# Side-chain substitutions in a nanobody designed against UPF0102 protein GA0061081_1179

The target was the UPF0102 family protein GA0061081_1179, and the binder was a nanobody (VHH).

Target sequence: MVKLNLIQKANKKQIGEYYENIACQYLLKHGLILLAHNIQFRIGELDLIMLDNKCLVFIEVRYRKNANFGDAEMTVTLNKQNKIKHAAQLWMIEQNLNIENTEFRFDIFAITGKSQKWIINAF

Starting nanobody sequence: QLQLVESGGGLVQAGGSLRLSCTASGSTALMGWFRQGPGKEREFVAVILVKRGNTYYVDSVKGRFTISRDNAKNTLYLQMNSLKSEDTAVYYCAAIATLRDLGKAYWGKGTRVTVSS

The site on the target comprised hydrophobic strand residues (I33, L34, L35, L51, L56), helical residues (N21, C24, Q25, L28, W91, Q95) and loop residues (N53, K54, N96, L97, T102). Numbering is sequential along each chain and follows no antibody scheme.

Binding was never measured, and all structures and outcomes described here were computed. Each variant carried one substitution in the nanobody and was ranked against the template, the best design up to that point.

## 1. A105I

Per the model, A105I probably enhanced recognition of the target. The alanine had no consistent partner, whereas isoleucine packed against target I33, suggesting that a longer aliphatic side chain could reach the hydrophobic strand. Elsewhere, binder D59 gained hydrogen bonds to target Q25, while binder R52 lost its packing on target I39 and its salt bridge to target E94. A105I was carried forward.

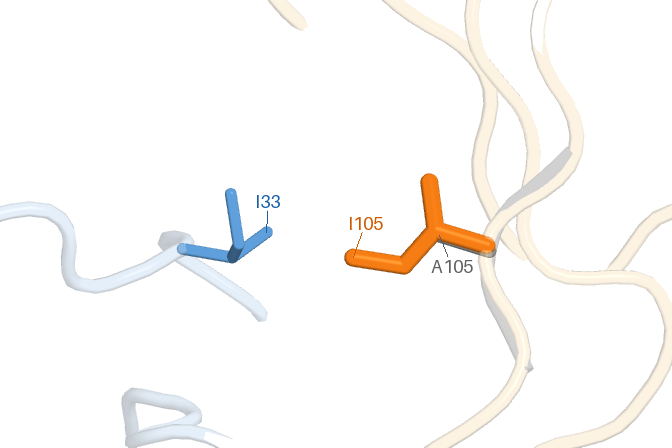
A105I beside target I33, with the old side chain in gray, the new one in orange and the target residue in blue. Only one of the repeated predictions is pictured each time, with dashes for its possible hydrogen bonds; a bond that most other predictions lack is treated as absent in the text.

## 2. G103I

With G103I in place, predicted binding was weaker than for the template. The glycine had only grazed target N53 and K54. Isoleucine packed against K54, and binder R52 regained its salt bridge to target E94. These gains did not explain the decline, although a β-branched residue may have strained a backbone suited to glycine.

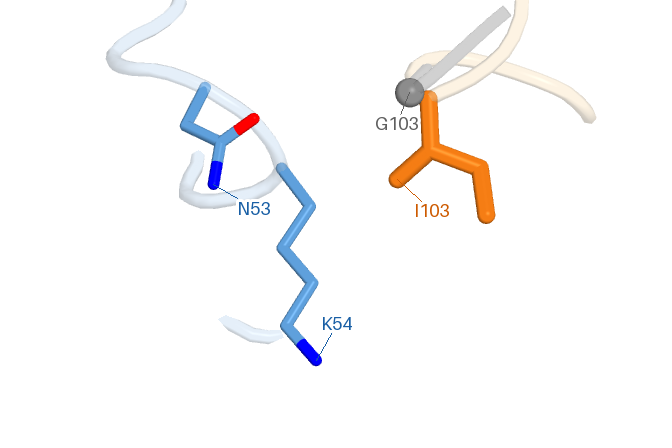
G103I with target N53 and K54.

## 3. A29F

Carrying A29F, the binder was expected to attach more firmly. Alanine had made no lasting contact, but the phenylalanine ring reached target L35, plausibly covering nonpolar surface that a methyl group left exposed. This variant became the template.

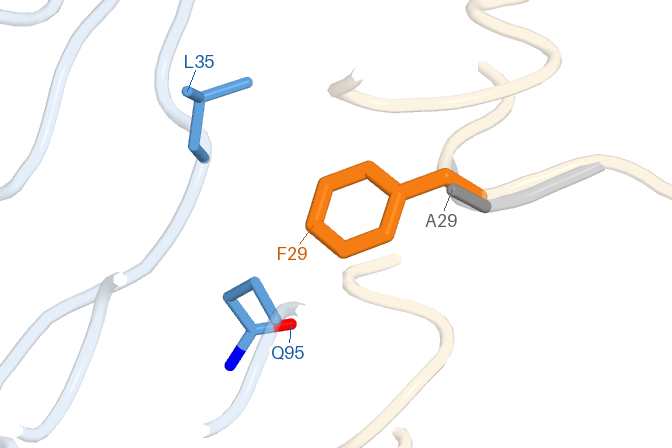
A29F with target L35 and Q95.

## 4. F29R

The computed affinity of the F29R variant appeared lower than the template's. Arginine exchanged the ring's packing against target L35 for a hydrogen bond to target Q95, and binder L99 lost its contact with target W91. The polar bond was probably poor compensation for the hydrophobic packing.

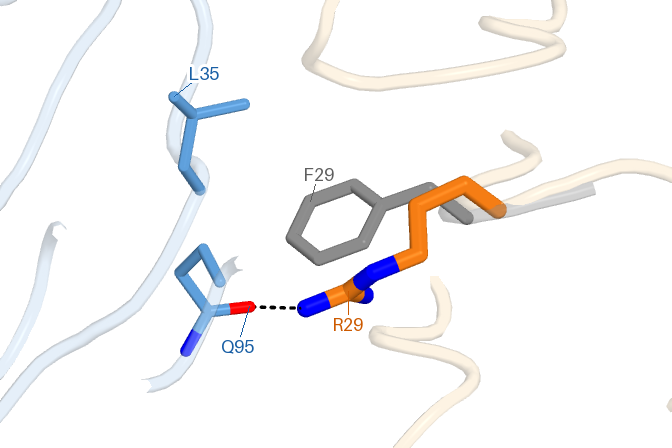
F29R with target L35 and Q95.

## 5. R52H

According to the model, R52H probably left recognition of the target intact. In this template the arginine merely brushed target I39, and histidine found no regular partner. The position seemed to contribute little with either residue, and R52 was retained.

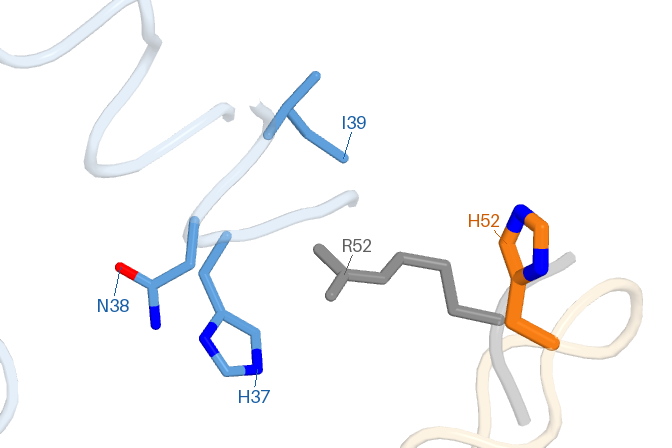
R52H with target H37, N38 and I39.

## 6. F29L

With F29L in place, modelled binding was far weaker than for the template. Leucine did not maintain the ring's contact with target L35, and binder Y56 stopped packing against target Q25. Hydrophobicity alone therefore seemed insufficient here, and the reach or flat shape of the ring may have mattered.

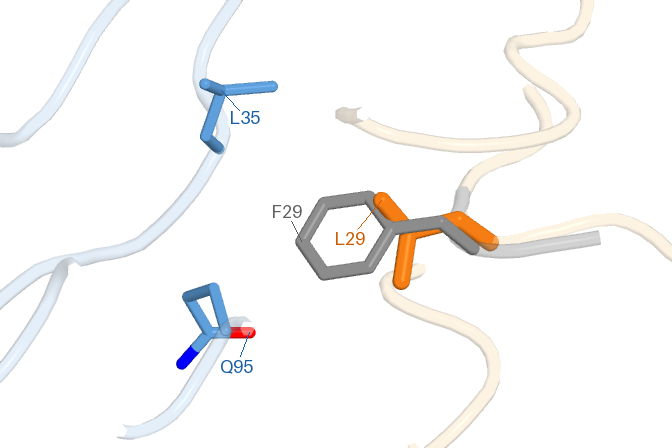
F29L with target L35 and Q95.

## 7. Y56N

Carrying Y56N, the binder was predicted to attach much less firmly. The tyrosine had formed hydrogen bonds to target N21 and Q25 while lying against target C24, Q25, L28 and L34. With asparagine, the nanobody could not be placed reliably on the target. A short amide presumably could not replace a ring that spanned helix and strand.

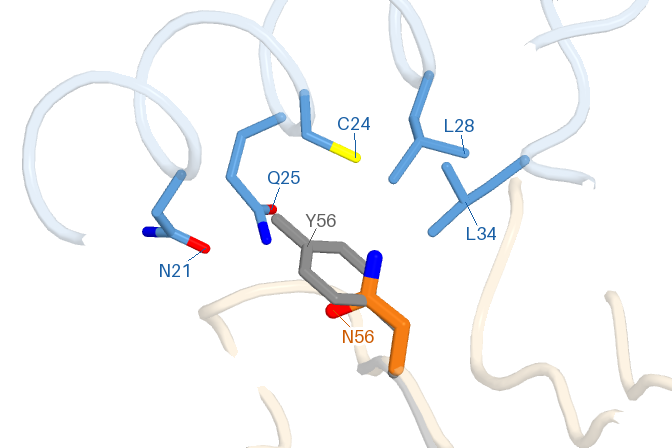
Y56N, with the variant laid onto the template's pose, beside target N21, C24, Q25, L28 and L34.

## 8. L99A

The predicted affinity of the L99A variant seemed far lower than the template's. Leucine had packed against target L35, W91, Q95 and L97, of which alanine kept only Q95 and L97. Truncation likely left a gap beside the nonpolar side chains of L35 and W91.

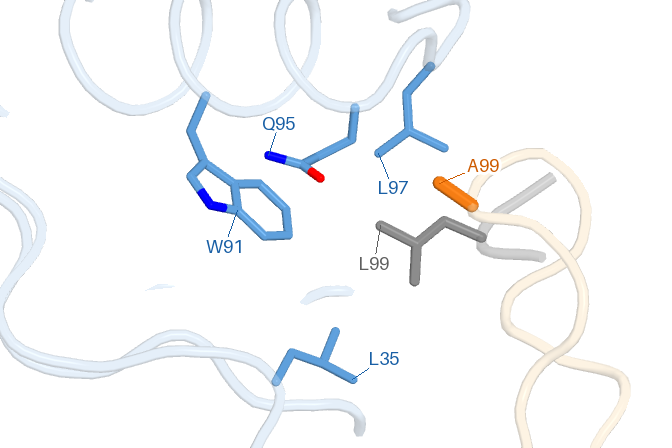
L99A with target L35, W91, Q95 and L97.

## 9. L30I

Per the model, L30I probably impaired recognition severely. Both isomers packed against target L35, so the contacts did not account for the difference. Branching closer to the backbone may have disturbed the binder's loop.

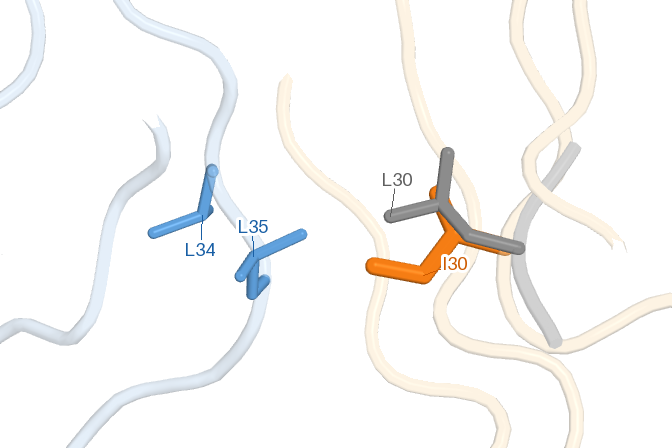
L30I with target L34 and L35.

## 10. L102Y

With L102Y in place, computed binding was much weaker than for the template. Leucine had rested on target L51, whereas tyrosine lay against target loop residues K54 and T102. The larger, more polar side chain apparently fitted poorly on the hydrophobic strand.

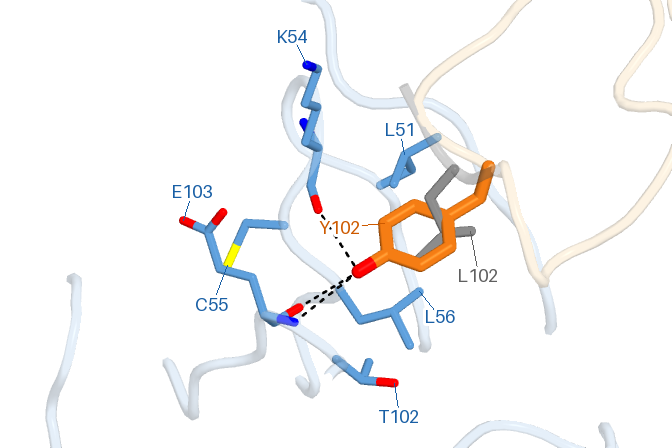
L102Y with target L51, K54, L56, T102 and neighboring residues.

## 11. L49Q

Carrying L49Q, the binder was expected to hold the target more firmly. Leucine had packed against target L35, which glutamine only skimmed, and binder L30 also eased away from L35. These losses offered no explanation for the improvement, though an amide may be better suited than leucine to a partly solvated position. L49Q joined A105I and A29F in the template.

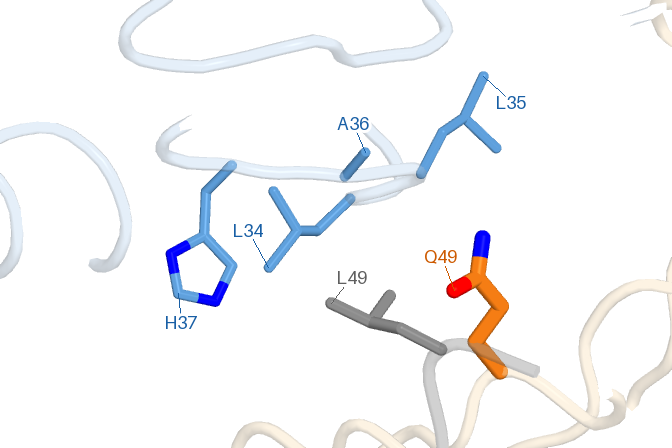
L49Q with target L34, L35, A36 and H37.

## 12. L30Q

The modelled affinity of the L30Q variant appeared about the same as the template's. The leucine now made only glancing contact with target I33, L34 and L35, and glutamine formed a hydrogen bond to the backbone of L34. Binder F34 also replaced binder I105 against target I33. The gains and losses may have offset one another, and L30 was kept.

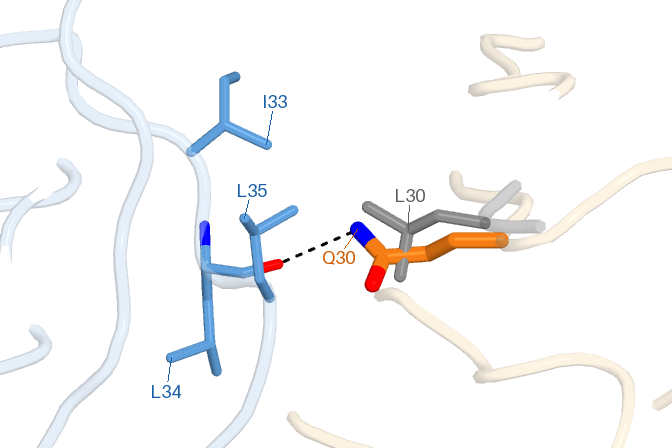
L30Q with target I33, L34 and L35.

## 13. I96P

In the model, I96P probably caused a large loss of recognition. The isoleucine had only lightly touched target I33, L35 and L51, yet the proline variant had no dependable binding orientation. Proline restricts the backbone and lacks an amide hydrogen, so it may have distorted the start of CDR3, the binder loop bearing L99, L102 and I105.

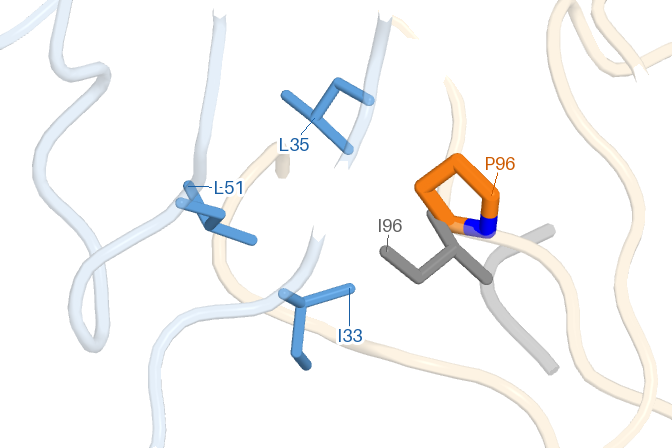
I96P with target I33, L35 and L51.

## 14. L99F

With L99F in place, predicted binding was far weaker than for the template. Phenylalanine kept the leucine's contacts with target W91 and Q95 and added target L97, but lost target L35. Binder L102 also ceased packing against target K54. Together with L99A, this suggested that a shape able to engage L35 and W91 at once mattered more than bulk.

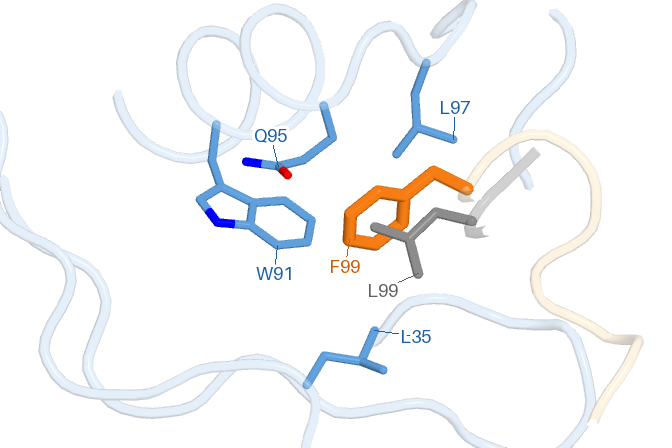
L99F with target L35, W91, Q95 and L97.

## 15. F29P

Carrying F29P, the binder was computed to attach far less firmly. In this template the ring only grazed target L35 and Q95, and proline made no persistent contact. Binder L30, R52 and T55 gained contacts with target L35, I39 and H37, respectively, while binder L99 lost target L35 and binder L102 lost target K54. Proline may have reshaped its loop and shifted the nanobody at the expense of CDR3.

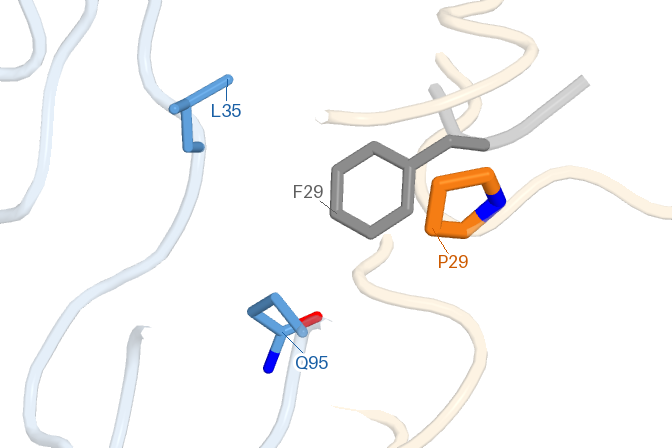
F29P with target L35 and Q95.

## 16. F29Q

The predicted affinity of the F29Q variant seemed lower than the template's. Glutamine preserved the ring's marginal contact with target Q95 but not that with target L35. Binder L30 gained packing against L35, while binder L102 lost its packing against target K54. As with arginine, a polar side chain near Q95 appeared to be an incomplete replacement for the ring.

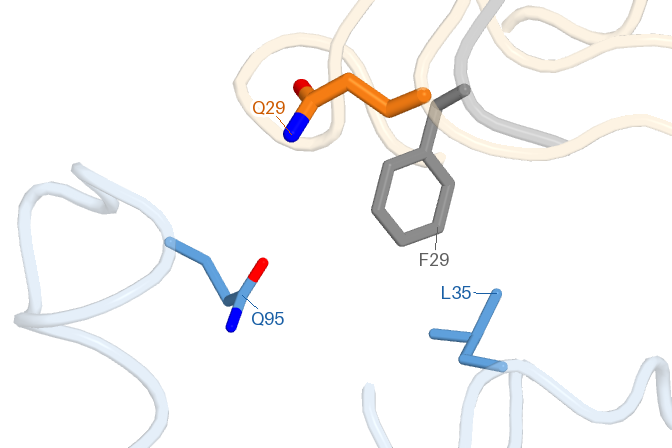
F29Q with target L35 and Q95.

## 17. Y56E

Per the model, Y56E probably weakened recognition greatly. Glutamate retained a hydrogen bond to target Q25 and packing against target L34, but lost the tyrosine's bond to target N21 and its packing on target C24, Q25 and L28. A flexible, charged side chain was likely a poor cover for this partly nonpolar helix face.

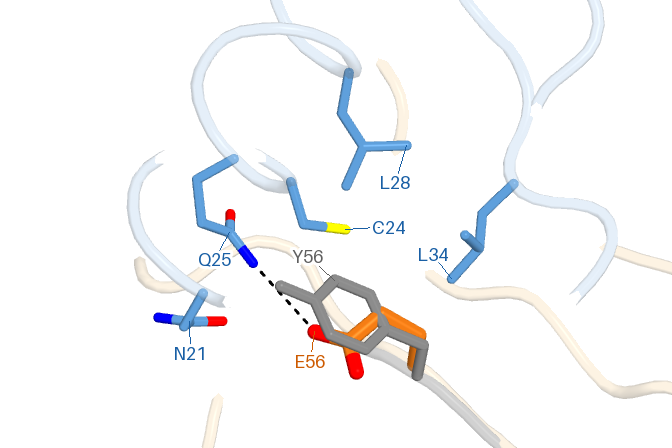
Y56E with target N21, C24, Q25, L28 and L34.

## 18. L99R

With L99R in place, modelled binding was much weaker than for the template. The leucine's packing against target L35, W91 and Q95 disappeared, and arginine found no stable partner. Binder F29 took over target W91 and Q95, binder L30 met target L35, and binder L102 lost target K54. The interface apparently rearranged rather than bury a charge in a largely hydrophobic patch, and the template was left unchanged.

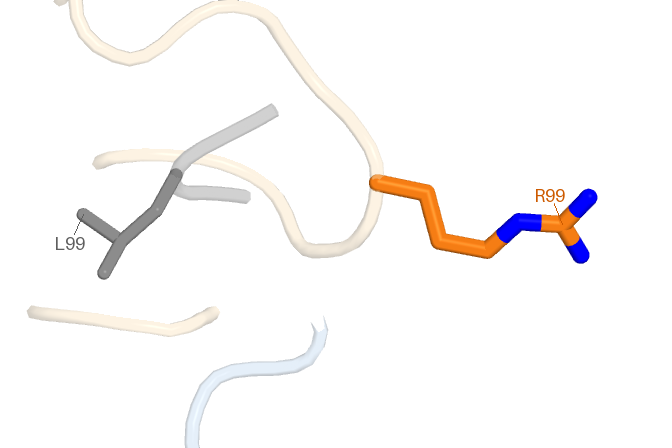
L99R, with the template binder laid onto the variant's pose and no target residue close enough to be drawn.

## The best design and the target's preferences

The best design combined A105I, A29F and L49Q. It was predicted to bind far better than the starting nanobody, and its interface was modelled with confidence.

Final nanobody sequence: QLQLVESGGGLVQAGGSLRLSCTASGSTFLMGWFRQGPGKEREFVAVIQVKRGNTYYVDSVKGRFTISRDNAKNTLYLQMNSLKSEDTAVYYCAAIATLRDLGKIYWGKGTRVTVSS

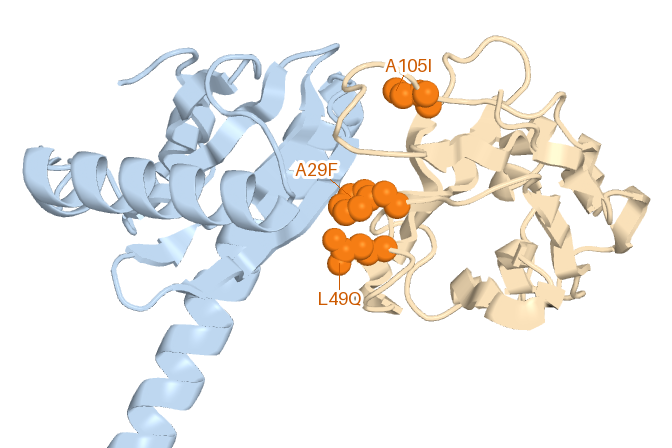
The final complex, with the target in pale blue, the binder in pale orange and the side chains that differ from the start as orange spheres.

The predictions favored an interface built on binder Y56, L99 and L102. Position 56 called for tyrosine, which combined packing against target C24, L28 and L34 with hydrogen bonds to target N21 and Q25. Leucine suited position 99, against target L35, W91 and Q95, and position 102, against target L51 and K54. Binder F44 added packing on target L28, and binder Y57, D59 and K62 supplied hydrogen bonds around target N21 and Q25, although these binder positions were not varied.

Around this core, the model preferred isoleucine at binder position 105, reaching target I33, along with phenylalanine at 29 and glutamine at 49, even though neither of the latter made firm contact in the final complex. It tolerated histidine at 52 and, once Q49 was present, glutamine at 30.

The predictions argued against smaller polar or charged residues at binder position 56; small, aromatic or charged residues at 99; tyrosine at 102; and leucine or polar residues at 29. They also disfavored proline at 29 or 96 and isoleucine at 30 or 103, where backbone shape may have mattered more than direct contact.